Side-chain replacements in a nanobody against a cyanophage beta-barrel protein

The target was a cyanophage outer membrane protein-like beta-barrel domain-containing protein.

Target sequence, possibly one domain of the protein: MILKGIAATAATLALSGPALAGPFYANFERNDGFVGSQHGGAINELHVGVDGKLAENVSAYAQAGPAYLQPSSGDGDTQFSGKAGASVAISDSLGAYGEVSFLTGDDDASYGIKTGLRYDF

Starting nanobody, numbered sequentially like the target: QVQLVETGGGLVQPGGSLKLSCAASGSIDSGYLAGWYRQAPGKQRELVATMFTKRITYSEDSVKGRFTISRDNAKNTVYLQMNSLKPEDTAVYYCNALNLYGNPANYWGQGTQVTVSS

Here is the predicted structure of the unmutated complex.
């Protein structure tokens, strides 16, 4: 229950947050997974999103839409997923970025947080 | 990181039943493809059954109708119910968890031996 409430809140904030001035985009993403050489399944996501600059050195995005969970064999299932992220140029050489994400489920939602640094030599 | 530990293997007569358990140290949620694999001596590891959510399950033809994968999210545990066991089911059974969402990752257990013989 709490995870479903958190996922719904995150999706609402991502879809209803401050208007970014950028144009809307569509994004299709397929992530295939293998166990050894054997294909296990995939997640197919079709999102509508927005992106833009929040400051000279800050970019952000949010996107959400249906997600089709497809095993290699058998029927799949349609869920809902979304992600939002930002990147910050700390200096000419160093940047930081982060992303939060969710994928609904029957009982359990998947929730992810990704952060990273990039240094250009 | 997620650690997987299989239990429930053993020696059983043909026609018997066993239930394997795979306990996970972390949550296995909707982003995970859970699976059971087996490897008989001298053979390659082969897929036995997988599940994506409680409603999406798959079993290979050789075990269809006899083996059922399931899970209990409250216990972070994946199961393999094996019925009508045959000598050809003798193998080491491995649990696998493959995260396809967010931060992709692939986890294996250490395996549990199942021996079907009279």
């Amino acid at each position: 229950m709490i995870l479903k409430g958190i996922a719904a809140t995150a999706a609402t904030l991502a879809l209803s947050g401050p208007a970014l001035a950028g144009p809307f985009y569509a994004n299709f993403e397929r992530n295939d997974g293998f166990v050894g050489s054997q294909h296990g399944g995939a997640i197919n996501e079709l999102h509508v999103g927005v992106d833009g600059k929040l400051a000279e050195n800050v970019s952000a995005y949010a996107q959400a839409g249906p997600a089709y969970l497809q095993p290699s064999s058998g029927d799949g299932d349609t869920q809902f997923s979304g992600k939002a992220g930002a990147s910050v140029a700390i200096s000419d050489s160093l940047g930081a970025y982060g992303e939060v994400s969710f994928l609904t489920g029957d009982d359990d939602a998947s929730y992810g947080i990704k952060t990273g640094l990039r240094y250009d030599f | 990181q997620v650690q997987l530990v299989e239990t429930g293997g053993g020696l059983v007569q043909p026609g018997g039943s066993l239930k394997l358990s795979c306990a996970a140290s972390g949550s296995i949620d909707s982003g995970y493809l859970a699976g059971w694999y087996r490897q008989a001596p001298g053979k390659q590891r082969e897929l036995v059954a997988t599940m994506f959510t409680k409603r999406i399950t798959y079993s290979e033809d050789s075990v269809k109708g006899r083996f059922t994968i399931s899970r209990d999210n409250a216990k972070n545990t994946v199961y393999l119910q094996m019925n009508s066991l045959k000598p050809e089911d003798t193998a080491v059974y491995y649990c696998n968890a493959l995260n396809l969402y967010g931060n992709p990752a692939n986890y294996w257990g250490q395996g549990t031996q199942v021996t079907v013989s009279s």

All structures and binding outcomes here were computed, not measured.

The first variant changed glycine 102 to arginine in the nanobody's CDR3, where the glycine only grazed the target's Ser101 and Lys114. The replacement was predicted to improve binding and was kept. The arginine hydrogen-bonded to the target's Ser101, Ser110 and Tyr111 backbone and lay against Tyr111 and Gly112. Its long, polar side chain probably reached strand surface that glycine had left unused.

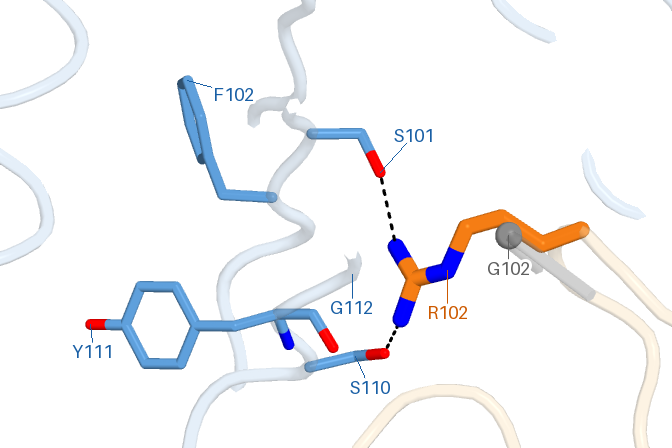
Glycine 102 to arginine near the target's Ser101, Ser110 and Tyr111, with the old side chain gray, the new one orange and target residues blue. Here and below, any dashes link polar atoms that lie close in one sampled model; the description keeps to bonds found in a majority of the models.

Also in CDR3, leucine 98, which rested on the target's Gly33 and Gly40, was changed to serine. This variant came out far behind the best design so far in the prediction, with no reliable model of the complex. Glycines leave a strand's backbone exposed, and a small, polar serine was probably a poor cover for that flat patch.

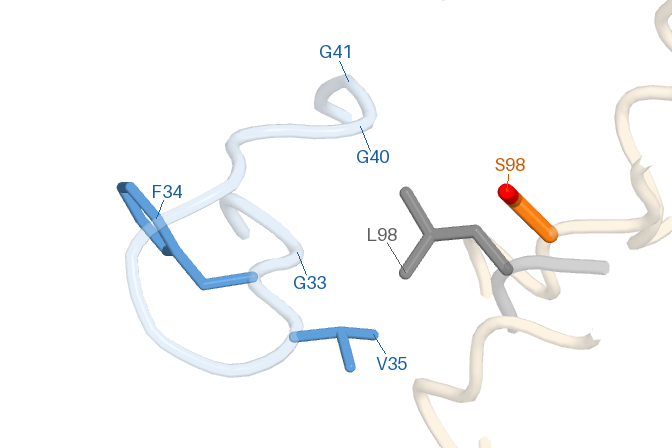
Leucine 98 to serine, with the target's Gly33, Val35 and Gly40.

In CDR2, phenylalanine 52 to glycine removed a ring that sat against the target's Ile43, Leu69 and Pro71. Binding was predicted to be severely impaired, and the nanobody could not be placed with confidence. Losing the whole side chain likely left a gap over these nonpolar residues and may have loosened the loop.

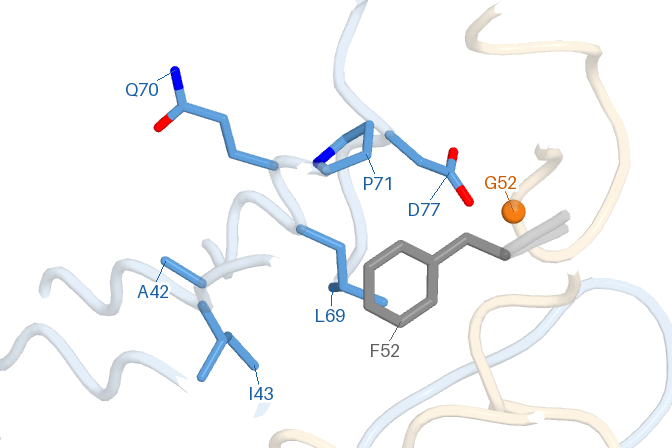
Phenylalanine 52 to glycine, with the target's Ile43, Leu69 and Pro71.

The next variant combined threonine 53 to leucine in CDR2 with arginine 102 to serine. The threonine had hydrogen-bonded to the target's Asp77, while the arginine engaged Ser101 and residues 110 to 112. The pair came out behind in the prediction, and the nanobody shifted. Leu53 touched the target's Leu69, Pro71, Gly76 and Asp77 but offered no hydrogen bond. Ser102 still bonded to the target's Ser101 and gained a backbone bond to Lys114, but no longer reached residues 110 to 112. Either loss could have been responsible.

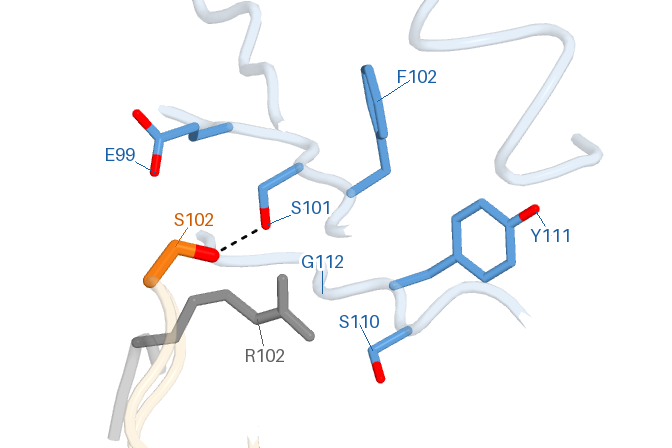
Arginine 102 to serine, with the target's Ser101, Ser110, Tyr111 and Gly112.

Tyrosine 101 to phenylalanine was tried together with asparagine 106 to glutamate, both in CDR3. The tyrosine lay against the target's Ile43, Phe102 and Leu103 and hydrogen-bonded to Glu45 and the Phe102 backbone, whereas the asparagine only brushed residues 34 to 36. Together they were predicted to improve binding, and both joined Arg102 in the best design so far.

Phe101 kept the nonpolar contacts and added the target's Ser81, Ser101 and Ser110. Glu106 met the target's Val35 and bonded to the Gly36 backbone. Meanwhile, the nanobody's Arg102 gave up its bonds to Ser110 and Tyr111 and formed a salt bridge with Glu45, although this brought it near the target's positively charged Lys83. Removing the hydroxyl may have freed Glu45 for that pairing, but neither replacement was tested alone.

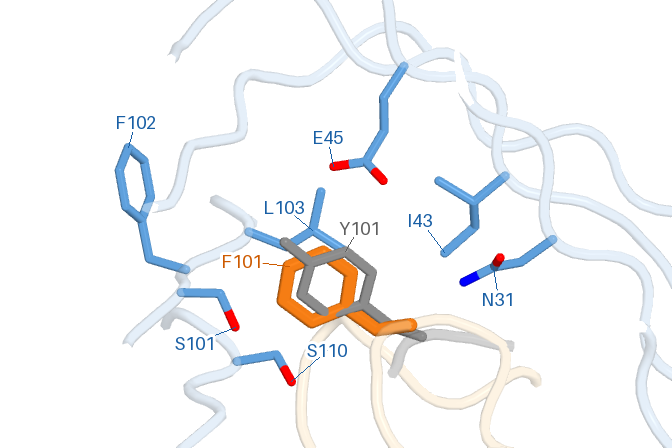
Tyrosine 101 to phenylalanine, with the target's Ile43, Glu45, Phe102 and Leu103.

Leucine 100 to isoleucine altered a CDR3 residue that covered the target's Gly33, Gly41, Ala42 and Ile43 and made a backbone hydrogen bond to Asn31. The prediction was essentially unchanged, and leucine stayed. Isoleucine covered the same patch and also touched Asn31 and Asp32, though the backbone bond was gone. The site seemed to accept either branching pattern in a nonpolar side chain of this size.

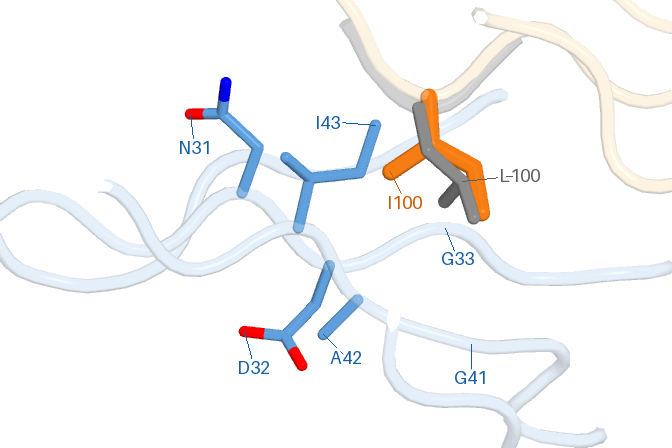
Leucine 100 to isoleucine, with the target's Gly33, Gly41, Ala42 and Ile43.

Serine 30 to lysine in CDR1 was paired with proline 104 to leucine in CDR3. The serine hydrogen-bonded to the target's backbone at Leu103, Thr104 and Ser110, and the proline had just a glancing contact with Ala7. The variant fell far behind in the prediction and gave no trustworthy complex. Lysine may have been too long for the serine's close bonding, or losing proline may have relaxed CDR3; the two effects could not be separated.

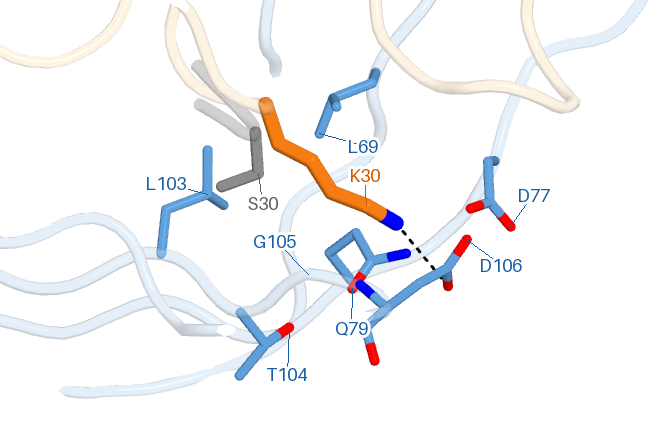
Serine 30 to lysine, with the target's Leu103, Thr104 and Gly105.

Leucine 98, now in contact with the target's Gly33, Phe34 and Gly40, was next changed to lysine. This was predicted to impair binding greatly, and no dependable arrangement emerged. Lysine has the length that serine lacked, but it would have brought a charge onto an uncharged patch. Both results suggested a need for nonpolar bulk.

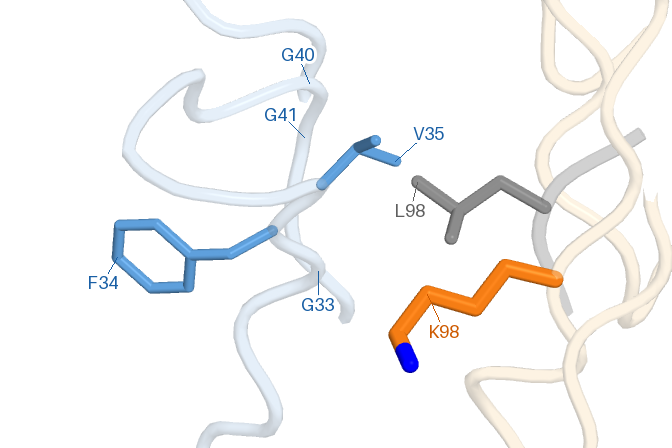
Leucine 98 to lysine, with the target's Gly33, Phe34 and Gly40.

Another variant joined threonine 53 to lysine with phenylalanine 101 to tyrosine. The threonine bonded to the target's Asp77, and the phenylalanine nestled among Ile43, Phe102, Leu103 and nearby serines. In the prediction the pair came out far behind, without a credible docked structure. Tyrosine had been accommodated in earlier designs, which cast some suspicion on the lysine despite its acidic neighbor on the target. Still, the restored hydroxyl might have competed with the nanobody's Arg102 for Glu45.

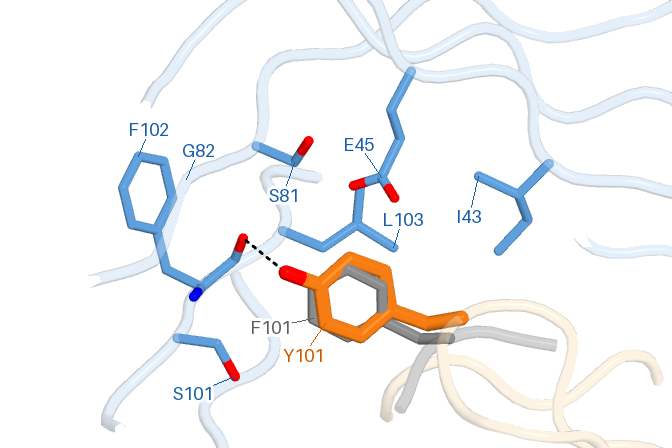
Phenylalanine 101 to tyrosine, with the target's Ile43, Glu45, Phe102 and Leu103.

Lysine 54 to tyrosine replaced a CDR2 residue that formed a salt bridge with the target's Asp107 and met Asp106 through both packing and a backbone hydrogen bond. A large impairment of binding was predicted, and the complex could not be modelled confidently. A bulky, neutral ring was probably a poor substitute for a positive charge beside this acidic loop.

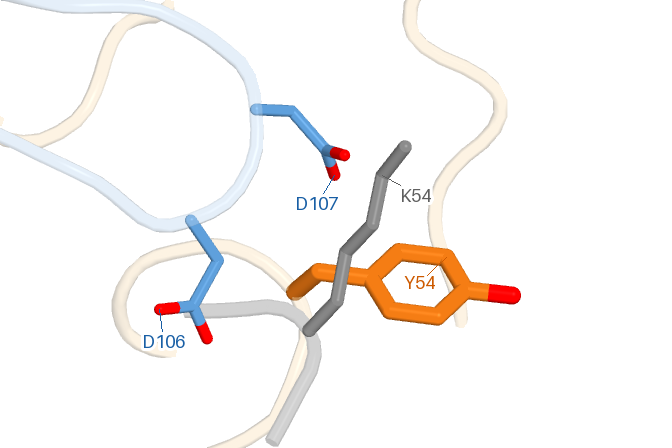
Lysine 54 to tyrosine, with the target's Asp106 and Asp107.

In CDR1, aspartate 29 lay against the target's Ala109 and Ser110 and hydrogen-bonded to the latter. Changing aspartate 29 to tryptophan put the variant far behind in the prediction. The tryptophan made only faint contact with the target's Asp108, and the nanobody's Ser30 lost its bond to the Leu103 backbone. The large ring apparently could not fit where the short, polar side chain had been.

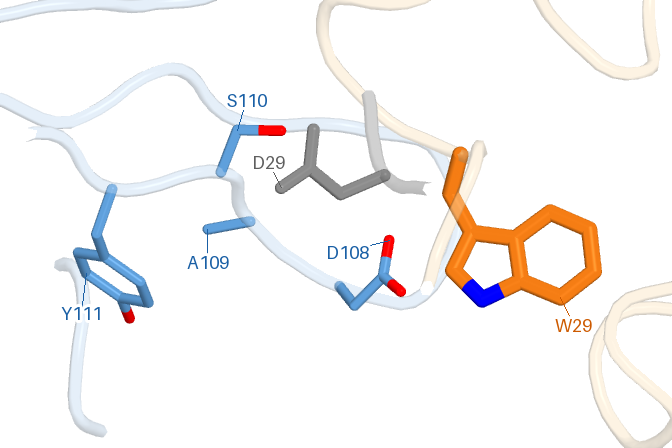
Aspartate 29 to tryptophan, with the target's Asp108, Ala109 and Ser110.

Serine 30 to threonine added a methyl group to the residue that bonded to the target's backbone at Leu103, Thr104 and Ser110. Predicted binding stayed about level, so serine was retained. Threonine leaned on the target's Leu103, Thr104 and Gly105 and hydrogen-bonded to Asp108 instead. A small side chain with a hydroxyl seemed able to find equivalent partners here.

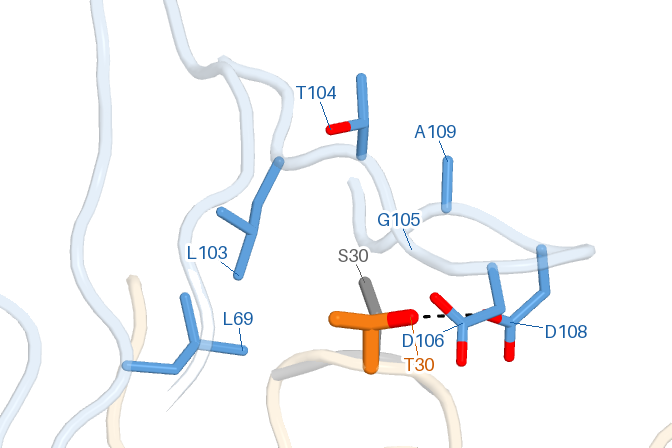
Serine 30 to threonine, with the target's Leu103, Thr104, Gly105 and Asp108.

Serine 30 to leucine then put a nonpolar side chain at the site of those same three backbone bonds. This variant came out behind in the prediction. Leucine contacted the target's Asp108, Ala109 and Ser110 and bonded to Ser110 through its own backbone, but the bonds to Leu103 and Thr104 vanished, as did the one from the nanobody's Asp29 to Ser110. Set beside threonine, this suggested that the hydroxyl was worth more than extra packing.

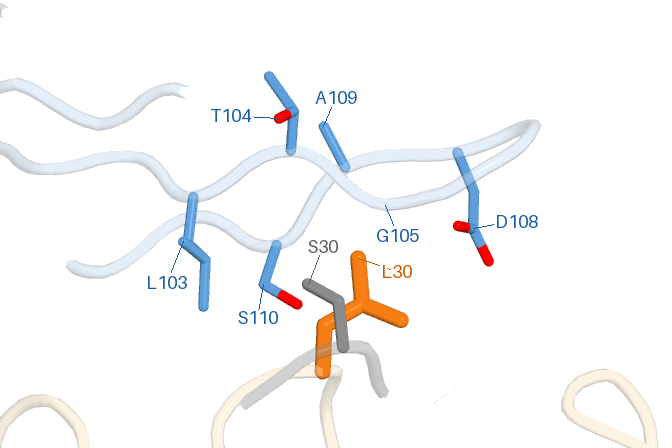
Serine 30 to leucine, with the target's Leu103, Asp108, Ala109 and Ser110.

Serine 30 to threonine returned alongside phenylalanine 101 to histidine, altering both the hydroxyl-bearing residue that held the target's backbone and the ring lying on Ile43, Phe102 and Leu103. The combination was predicted to impair binding. Thr30 bonded to the target's Asp108 backbone. His101 kept Phe102 and Leu103 and bonded to Ser110, but lost Ile43, and the nanobody's Arg102 lost its salt bridge to Glu45. Because threonine alone had been neutral, the smaller, more polar ring was the likelier cause.

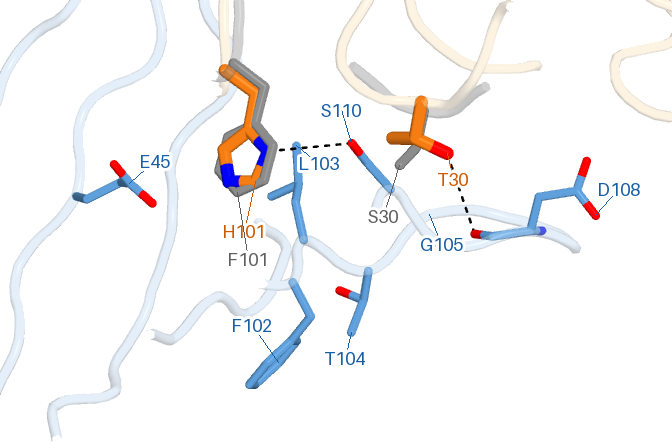
Phenylalanine 101 to histidine and serine 30 to threonine, with the target's Phe102, Leu103, Asp108 and Ser110.

Lysine 54 to proline revisited the residue paired with the target's Asp107 and bonded through its backbone to Asp106. The prediction placed this variant behind the best design so far. Proline still touched Asp106, but it has neither a charge nor a backbone amide hydrogen, and both polar interactions disappeared. As with tyrosine, the missing salt bridge was a likely cost.

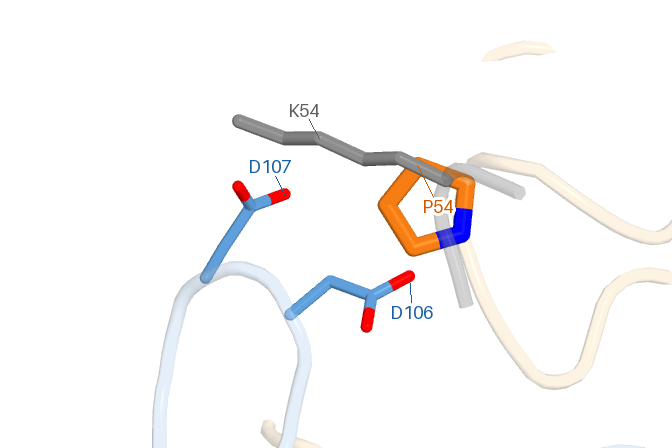
Lysine 54 to proline, with the target's Asp106 and Asp107.

Leucine 98 to phenylalanine put an aromatic side chain where leucine covered the target's Gly33, Phe34 and Gly40. It came out ahead in the prediction and was carried forward. The ring kept those contacts and extended to Val35 and His39, while the nanobody shifted and its Tyr37 left Val35. A broad, nonpolar face probably suited the glycine-rich strands, consistent with the results for serine and lysine.

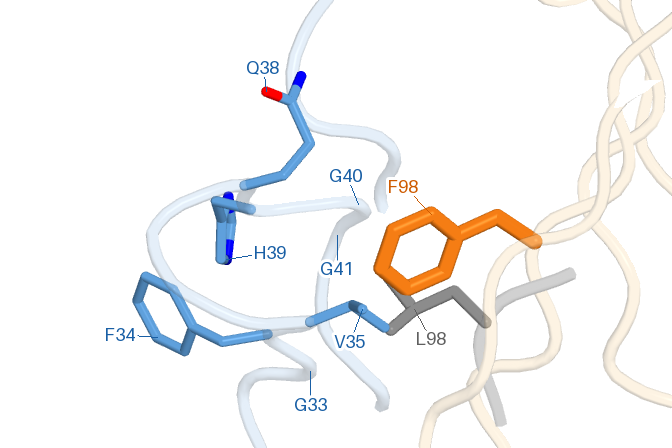
Leucine 98 to phenylalanine, with the target's Gly33, Val35, His39 and Gly40.

Phenylalanine 52 to histidine changed a ring that by then touched the target's Leu69, Pro71 and Asp77. The replacement was predicted to improve binding and was adopted. Histidine gave up Pro71 but stayed against Leu69 and Asp77, adding a hydrogen bond to the aspartate. Unlike glycine, it preserved a ring, and its polar nitrogen likely suited this boundary between nonpolar and acidic surface.

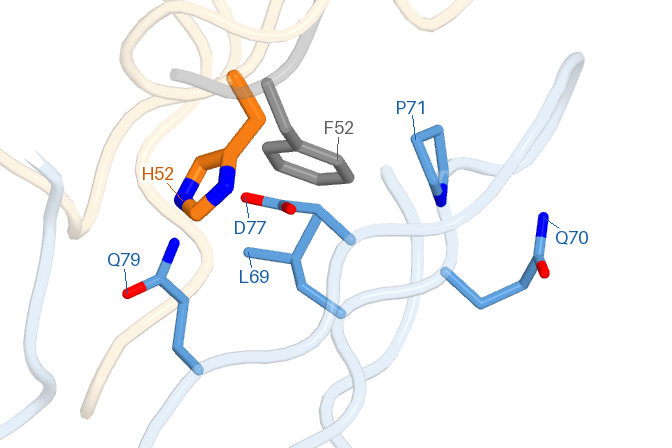
Phenylalanine 52 to histidine, with the target's Leu69, Pro71 and Asp77.

That variant was the best overall, carrying His52, Phe98, Phe101, Arg102 and Glu106. It came out far ahead of the starting nanobody in the prediction, with a confidently modelled interface.

Final sequence: QVQLVETGGGLVQPGGSLKLSCAASGSIDSGYLAGWYRQAPGKQRELVATMHTKRITYSEDSVKGRFTISRDNAKNTVYLQMNSLKPEDTAVYYCNAFNLFRNPAEYWGQGTQVTVSS

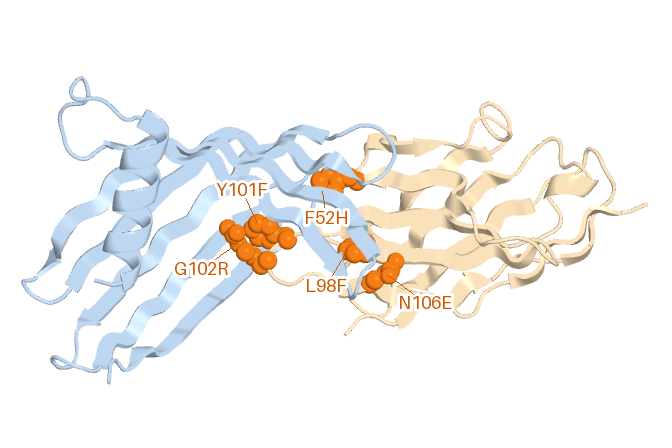
The whole final complex, with the target pale blue, the nanobody pale orange and side chains that differ from the start as orange spheres.

On the target's strands, the predictions favored nonpolar cover from CDR3: phenylalanine at 98 over Val35, His39 and Gly40, leucine or isoleucine at 100 near Gly41 and Ile43, and phenylalanine at 101 against Ile43, Phe102 and Leu103. They favored arginine over glycine at nanobody position 102, where it bonded to the target's Ser101, although its salt bridge to Glu45 was absent from the final model. Glu106, beside the target's Val35, was favored only as part of a pair.

Around the target's acidic loops, the predictions favored well-fitted polar groups on the nanobody: aspartate at 29 for Ser110, serine or threonine at 30 for the stretch from Leu103 to Ser110, histidine at 52 for Asp77, and lysine at 54 for Asp107. Threonine at 53 also bonded to Asp77, but was only ever replaced in combination. The choices to avoid, by prediction, were small polar or charged residues at 98, bulky ones at 29 and 30, loss of the ring at 52 or the charge at 54, and probably histidine at 101.